# Ranking antibody variants against ribosomal protein bL21

The target was large ribosomal subunit protein bL21: MFAIVKIAGQQFRVQKDQTLFVPRVSGNAGDALEFNDVLLTNSDGKLSIGDAANAVIKAEIVGHVQGDKVIAFKMKRRKGFRKKHGHRTQYSQIKITGISGEKN

The starting antibody Fv, with VH and VL each numbered sequentially, was: VH: QVQLVQSGAEVKKPGASVKVSCKASGYTFTLYFMNWVRQAPGQGLEWMGEIIIILGIAYYDEKFQGRVTMTRDTSISTAYMELSRLRSDDTAVYYCARASLLDGGPIDYWGQGTTVTVSS VL: DIQMTQSPSFLSASVGDRVTITCRASQSVSDNLAWYQQKPEKAPKRLIYKISSLASGVPSRFSGSGSGTEFTLTISSLQPEDFATYYCQQDFNYPWTFGQGTKLEIK

This is the structural model for those sequences.
């Protein structure tokens, strides 16, 4: 079972037990989170979209990091893509603990 | 039944772009996702990305970010992969491959492959 | 990125032999592990998904096992049509990644 969820304006493909980096969310490591803005779910081949995608994504905060130092080691920078304002993108690492929906 | 038929072989010069098509039949196109995987001569399989057909959202491996675009036309059940600023090491067979949503696996059907040769 | 490492990269065996191919992930991939067979100049074919489930039409001499980070593909009695290259793949985290492949040749 997986879902497509919108977190802070970005779309993420998520499933239970996955860890991923998302735009910074409020809270401390260990805090529980819920996300309700689900665009799509797939449950054993049953695809639900829009209003039919009623799932709630449950997660836990693992920690918080600055994107330029952590993500840059995994990603190539484009030559012309720089943050002119000196900002560092803030991320949270979260663990997906569950997707509210049935497992067949 | 399920068929993925890809466009024909292409020969390109360095710096050009290539757009490979993948026409799907035998299933409801919008209810599945499409992957693109390439294989250089004598090498293993390399995942390029996945497009969620009904949403039109694509996810790319970072090594192709900025050079690859995955799109689809739902009216003719066709997926597309375009790779720009071609280099000689982009010479490969390019596959479209349907995501296996029913079985929970990543891919259940593959296209026949499209050979792209990048040389002067 | 999750790295998938296959062992061995190359294997020579006879018809009737029992063959085991190992796939190791750099971190847990849950049950999101599949095996593919590829013959020369052909597209890959799915053999196994979710570690141990046989894809439709795959002979029962193929089996998969493992958990977490270590997985095996076993062919119980090798047939002439089984000489091919075998790949494992994880679909737990983007990017999806394949093992480097195991080429199985006739001895």
């Amino acid at each position: 079972m997986f879902a497509i969820v919108k977190i802070a304006g970005q779309q993420f493909r998520v499933q239970k037990d996955q860890t991923l980096f998302v735009p910074r969310v409020s809270g401390n490591a260990g805090d529980a989170l819920e996300f309700n803005d689900v665009l799509l779910t797939n449950s054993d081949g049953k695809l639900s979209i829009g209003d039919a995608a009623n799932a709630v994504i449950k997660a836990e905060i693992v920690g918080h990091v600055q994107g330029d130092k952590v993500i840059a080691f995994k990603m190539k920078r484009r030559k012309g893509f720089r943050k002119k304002h000196g900002h560092r993108t803030q991320y949270s690492q979260i663990k997906i603990t569950g997707i509210s929906g049935e497992k067949n | 039944q399920v068929q993925l038929v890809q466009s024909g072989a292409e020969v390109k010069k360095p710096g050009a772009s290539v757009k490979v098509s993948c026409k799907a039949s035998g299933y409801t196109f919008t209810l599945y996702f499409m992957n693109w995987v390439r294989q250089a001569p004598g090498q293993g399989l390399e995942w390029m990305g996945e497009i969620i057909i009904i949403l039109g959202i694509a996810y790319y491996d970072e090594k192709f970010q900025g050079r690859v675009t995955m799109t689809r036309d739902t009216s003719i059940s066709t997926a597309y992969m375009e790779l720009s600023r071609l280099r000689s090491d982009d010479t490969a067979v390019y596959y479209c491959a349907r995501a296996s949503l029913l079985d929970g696996g990543p891919i259940d059907y593959w296209g026949q492959g499209t050979t792209v040769t990048v040389s002067s | 990125d999750i790295q998938m490492t296959q062992s061995p990269s190359f294997l020579s065996a006879s018809v009737g032999d029992r063959v085991t191919i190992t796939c190791r992930a750099s971190q847990s991939v849950s049950d999101n592990l599949a095996w593919y067979q590829q013959k020369p100049e052909k597209a890959p074919k799915r053999l196994i998904y979710k570690i141990s489930s046989l894809a439709s039409g795959v002979p029962s001499r193929f089996s998969g096992s493992g958990s977490g980070t270590e997985f095996t593909l076993t062919i119980s009695s090798l047939q002439p049509e089984d000489f091919a290259t075998y790949y494992c793949q994880q679909d737990f985290n983007y990017p999806w990644t394949f093992g480097q492949g195991t080429k199985l040749e006739i001895k």

Every structure and every change in binding described here was predicted by computation, and none was confirmed by measurement.

## Round 1

Carrying F to W at VH position 33 and I to S at VH position 57, the binder was predicted to attach about as firmly as the starting design, which remained the incumbent. VH F33 had rested against target F2 and L40. In a shifted pose, tryptophan kept F2 but traded L40 for R13, while the serine added a hydrogen bond to target Q11. Elsewhere, VL N93 lost its hydrogen bond to target Q18, so gains and losses may have cancelled.

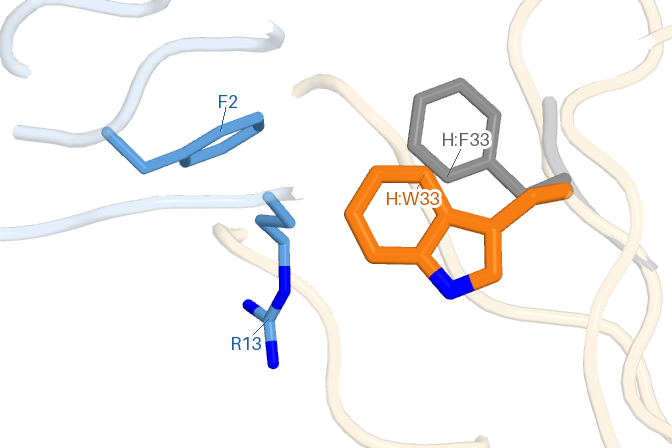
VH F to W at position 33 by target F2 and R13, with the old binder overlaid on the new pose, the old side chain gray, the new orange and the target blue. These views use one predicted model apiece and draw its polar contacts as dashes; the text counts only contacts that most of the models share.

## Round 2

Benchmarked against the incumbent, the variant with F to V at VH position 33 and F to Q at VL position 92 ranked lower for predicted binding. Both edits removed aromatic rings, the VL one having covered target Q15, D17 and Q18. No reliable pose emerged, and neither edit could be singled out.

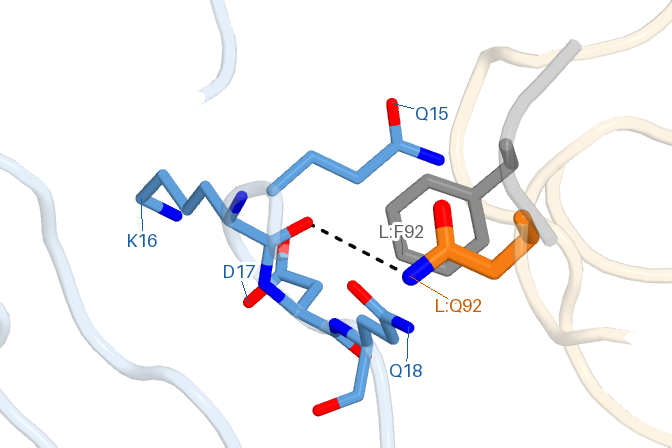
VL F to Q at position 92, with target Q15, K16, D17 and Q18.

## Round 3

Here was the call for F to D at VH position 33 with L to I at VH position 101: predicted binding was sharply down. VH L101 had lain against target F2 and L47, its backbone hydrogen-bonded to N42 and G45. The variant could not be placed with confidence, but a charge beside those hydrophobic residues was plausibly costly, as might be the altered branching.

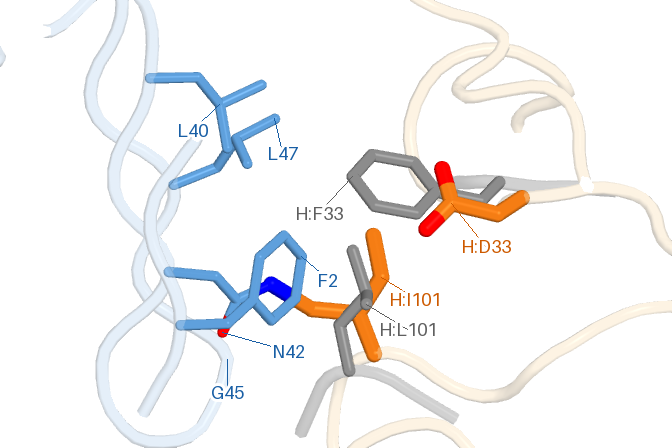
VH L to I at position 101 and F to D at position 33, with target F2, L40, N42, G45 and L47.

## Round 4

The variant with F to M at VH position 33 and S to T at VL position 30 behaved, in the modelling, as roughly the incumbent's equal and was not kept. Methionine made no steady contact, and neither did VL position 30, before or after. The pose shifted and the VH L102 backbone gained a hydrogen bond to target N42, perhaps offsetting the lost ring.

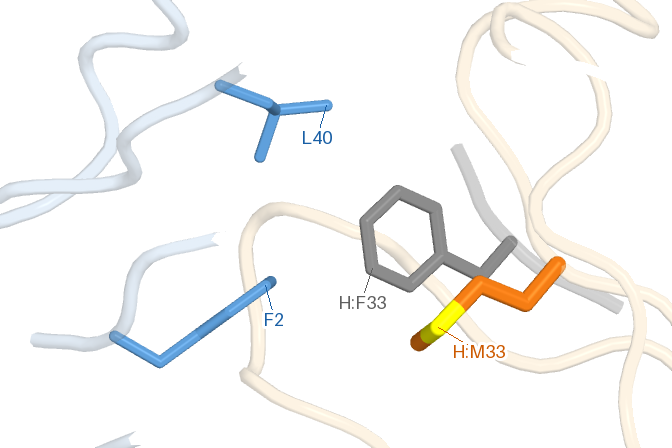
VH F to M at position 33, with target F2 and L40.

## Round 5

With F to W at VH position 33 and F to T at VL position 92, the binder was expected to show much weaker binding than the incumbent. Its pose was uncertain. Since the tryptophan had been tolerated in round 1, albeit with another partner, suspicion fell on threonine, probably too small to cover target Q15, D17 and Q18.

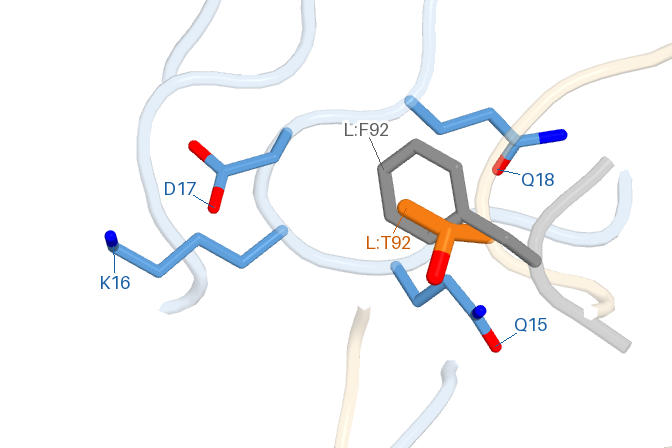
VL F to T at position 92, with target Q15 through Q18.

## Round 6

Carrying E to F at VH position 50, the binder was predicted to attach far less firmly. The glutamate had only grazed target R13, but it offered a negative charge near that arginine. A bulky, neutral ring may have removed the attraction or crowded the site, though there was no dependable pose to check.

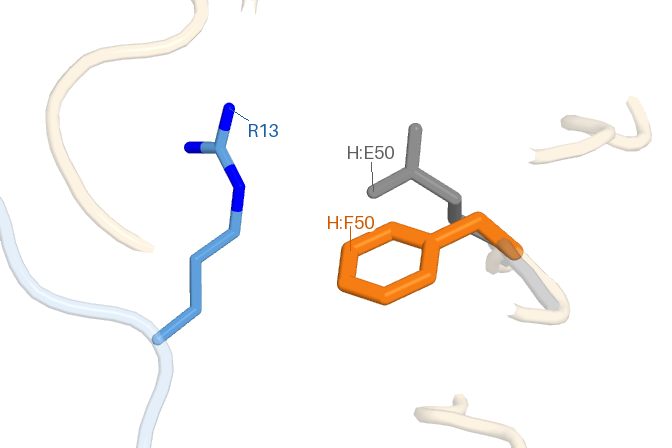
VH E to F at position 50 by target R13, with the variant overlaid on the earlier pose.

## Round 7

Set against the incumbent, I to D at VH position 52 with W to F at VL position 96 ranked far lower for predicted binding. VH I52 had touched target I4, and VL W96 had leaned on target R13. The new arrangement was unresolved; either a charge beside I4 or a smaller ring against R13 could have hurt.

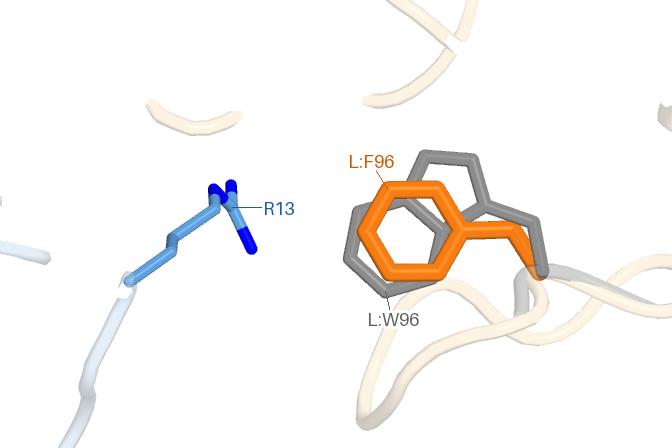
VL W to F at position 96 by target R13, with the variant overlaid on the earlier pose.

## Round 8

For I to H at VH position 57, the call was that predicted binding went down. Isoleucine had rested on target Q11. The flat, polar histidine presumably fitted that spot less well, although no trustworthy pose showed how.

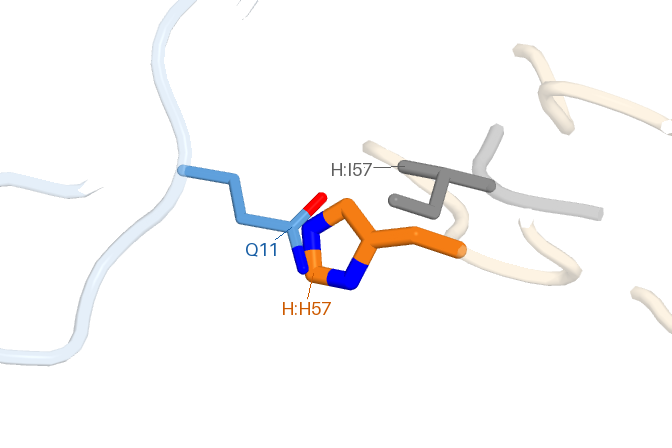
VH I to H at position 57, with target Q11.

## Round 9

The variant with L to R at VH position 102 was modelled as an improved binder and became the incumbent. In this CDR-H3 position, leucine had touched target G45, whereas arginine lay against the neighbouring D44. A long, positive side chain probably suited that acidic loop, though no salt bridge was seen.

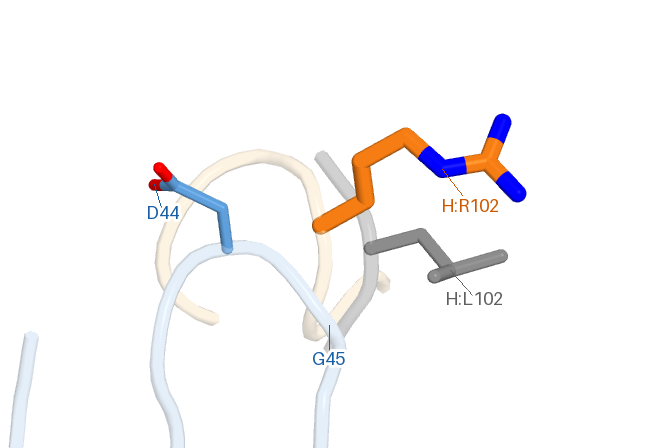
VH L to R at position 102, with target D44 and G45.

## Round 10

With F to I at VH position 33, the binder was expected to show much weaker binding than the new incumbent. Isoleucine met target R13 instead of F2 and L40. The pose shifted, costing the backbone hydrogen bond between VH L101 and target G45 and the contact between VH R102 and target D44. Hydrophobicity alone seemed insufficient; given the tolerance of methionine, branching near the backbone may have been the trouble.

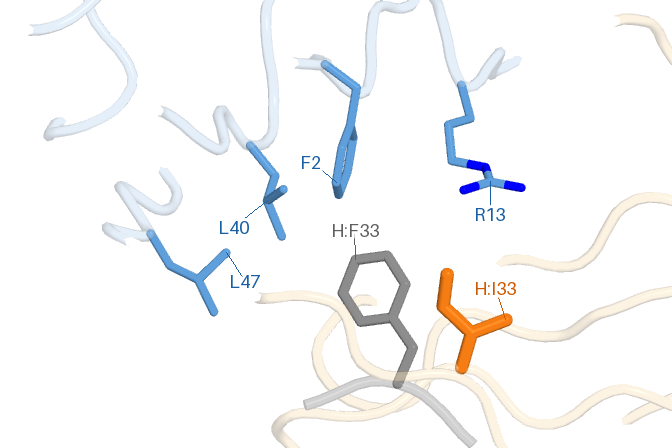
VH F to I at position 33, with target F2, R13, L40 and L47.

## Round 11

Carrying Y to R at VH position 32 and G to D at VH position 56, the binder was predicted to attach more firmly, and both edits joined VH R102 in the incumbent. The tyrosine had only brushed target L47, the glycine had made no steady contact, and neither new residue made one. VH I52 even parted from target I4, and VH R102 from target D44. The contacts did not explain this gain.

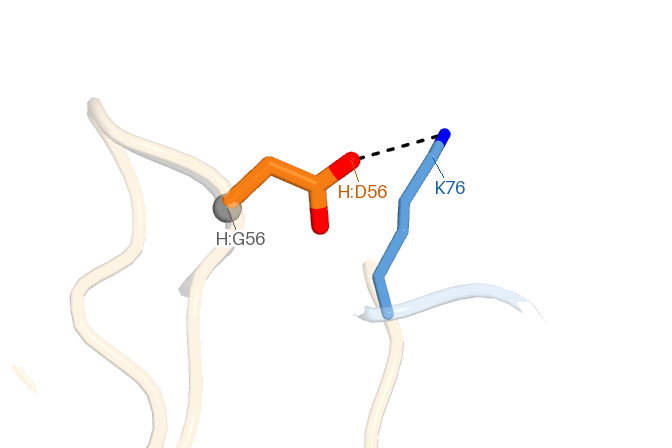
VH G to D at position 56 and target K76, with the old binder overlaid on the new pose.

## Round 12

Benchmarked against that incumbent, I to Y at VH position 54 with F to T at VL position 92 ranked far lower for predicted binding. VH I54 had made a hydrophobic contact with target I49, where tyrosine may have been too large. No pose was convincing, but as in rounds 2 and 5, a decline accompanied the loss of the VL F92 ring.

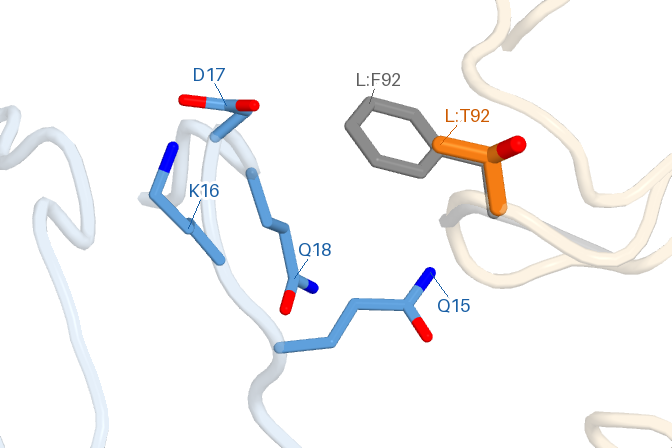
VL F to T at position 92, with target Q15, K16, D17 and Q18.

## Round 13

Here was the call for L to M at VH position 101 with Y to I at VL position 94: computed binding was steeply down. Methionine kept leucine's contacts with target F2, L47 and N42 and regained the backbone bond to G45. Isoleucine, like tyrosine, touched target R13, which now formed a salt bridge with VH E50. The pose shifted and VL N93 left target Q18, but the contacts hardly accounted for so large a drop.

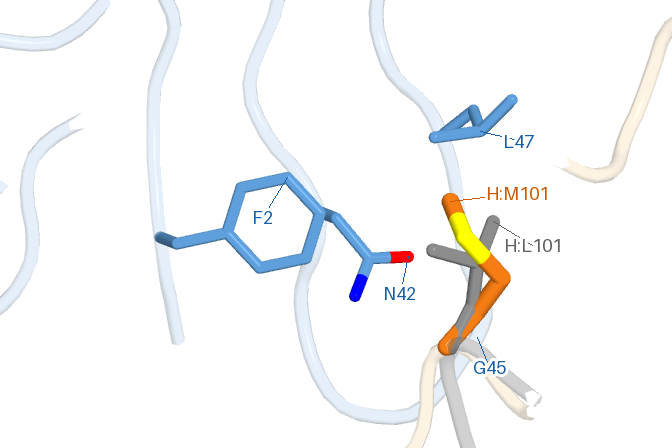
VH L to M at position 101, with target F2, N42, G45 and L47.

## Round 14

The variant with T to M at VH position 30 and I to H at VH position 52 behaved, by prediction, as a badly compromised binder. Position 30 had no steady contact either way. VH I52 had been skimming target L40, while histidine reached target I4 in a shifted pose. A larger, polar ring may have sat poorly there, though its effect was not isolated.

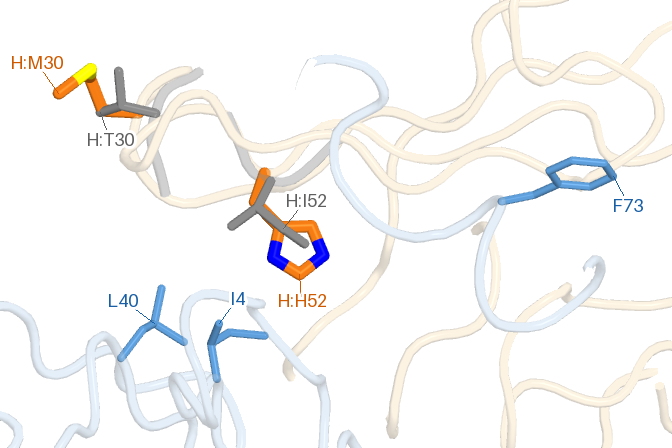
VH I to H at position 52 and T to M at position 30, with target I4, L40 and F73.

## Round 15

With A to T at VH position 58 and Y to V at VL position 94, the binder was expected to show weaker binding than the incumbent. Position 58 made no lasting contact, valine lost the tyrosine's hold on target R13, and VH L55 left target I4. The salt bridge from VH E50 to R13 appeared again, but seemingly could not stand in for an aromatic face against the arginine.

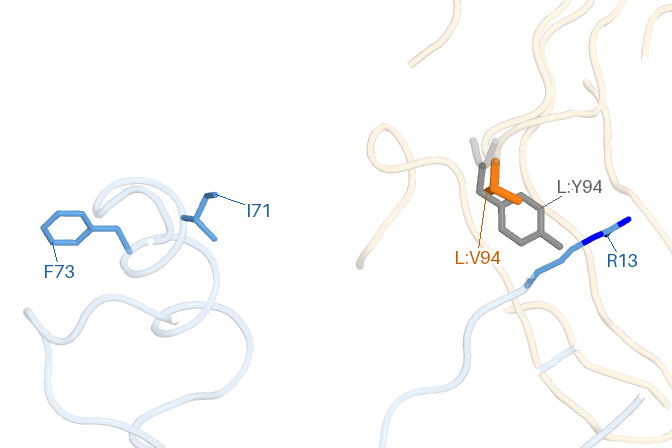
VL Y to V at position 94, with target R13, I71 and F73.

## Round 16

Carrying I to Q at VH position 57, the binder was predicted to attach much less firmly. Glutamine replaced isoleucine's nonpolar contact with target Q11 by a hydrogen bond, and the pose moved. Polar groups must shed water to pair, so the new bond may not have repaid the lost packing.

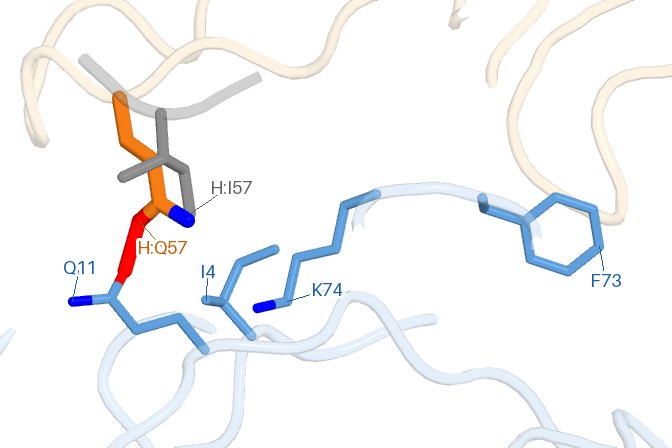
VH I to Q at position 57, with target I4, Q11, F73 and K74.

## Round 17

Compared with the incumbent, I to V at VH position 52 with A to Q at VH position 58 ranked higher for predicted binding, and both edits were kept. Valine settled against target I4, whereas isoleucine had only skimmed L40; position 58 still made no steady contact. VH L55 moved from target I4 to L39, and VH R102 returned to target D44. The smaller side chain may have let CDR-H2 seat better, but the credit belonged to the pair.

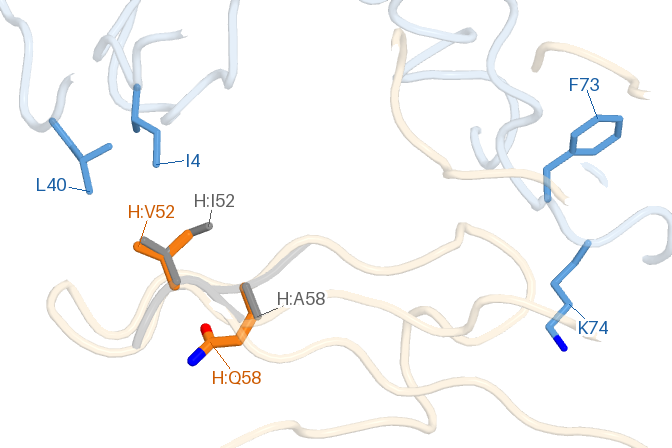
VH I to V at position 52 and A to Q at position 58, with target I4, L40, F73 and K74.

## Round 18

For I to W at VH position 57, the call was that predicted binding fell. Tryptophan kept the contact with target Q11, added a hydrogen bond to it and reached target I4. Those additions did not explain the decline, although accommodating such bulk may have carried a cost.

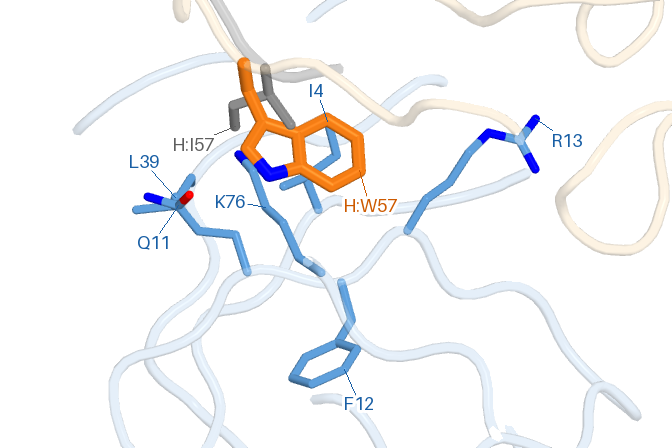
VH I to W at position 57, with target I4, Q11, F12, R13, L39 and K76.

## The best design and what the target wanted

The round 17 design finished best, with far stronger predicted binding than the start. Its edits were all in VH: Y to R at position 32, I to V at 52, G to D at 56, A to Q at 58 and L to R at 102.

Its sequence was: VH: QVQLVQSGAEVKKPGASVKVSCKASGYTFTLRFMNWVRQAPGQGLEWMGEIVIILDIQYYDEKFQGRVTMTRDTSISTAYMELSRLRSDDTAVYYCARASLRDGGPIDYWGQGTTVTVSS VL: DIQMTQSPSFLSASVGDRVTITCRASQSVSDNLAWYQQKPEKAPKRLIYKISSLASGVPSRFSGSGSGTEFTLTISSLQPEDFATYYCQQDFNYPWTFGQGTKLEIK

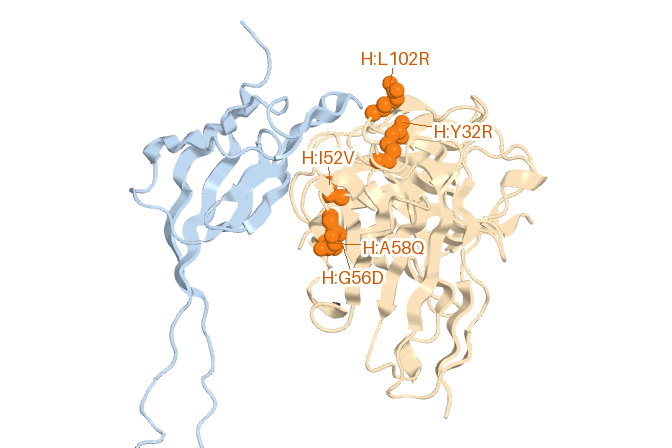
The whole final complex, with the target pale blue, the binder pale orange and the side chains that differ from the start as orange spheres.

The predictions favored hydrophobic side chains against the target's nonpolar strand residues: VH F33 and L101 on F2 and L47, a compact VH V52 on I4, VH I54 on I49, and VH L55 on L39 and L40. They preferred isoleucine at VH 57 against target Q11, and arginine at VH 102 beside target D44. They also favored keeping the aromatic VL Y94 and W96 on target R13, with the acidic VH E50 nearby, and VL F92 across target Q15 and Q18, which hydrogen-bonded to VL N32 and N93 respectively. The evidence for those VL rings came only from paired edits.

The clearest things to avoid, by these predictions, were isoleucine at VH 33, phenylalanine at VH 50, and histidine, glutamine or tryptophan at VH 57, even where they added a hydrogen bond. Paired edits also argued against valine or aspartate at VH 33, polar residues at VH 52, and shrinking the VL aromatics.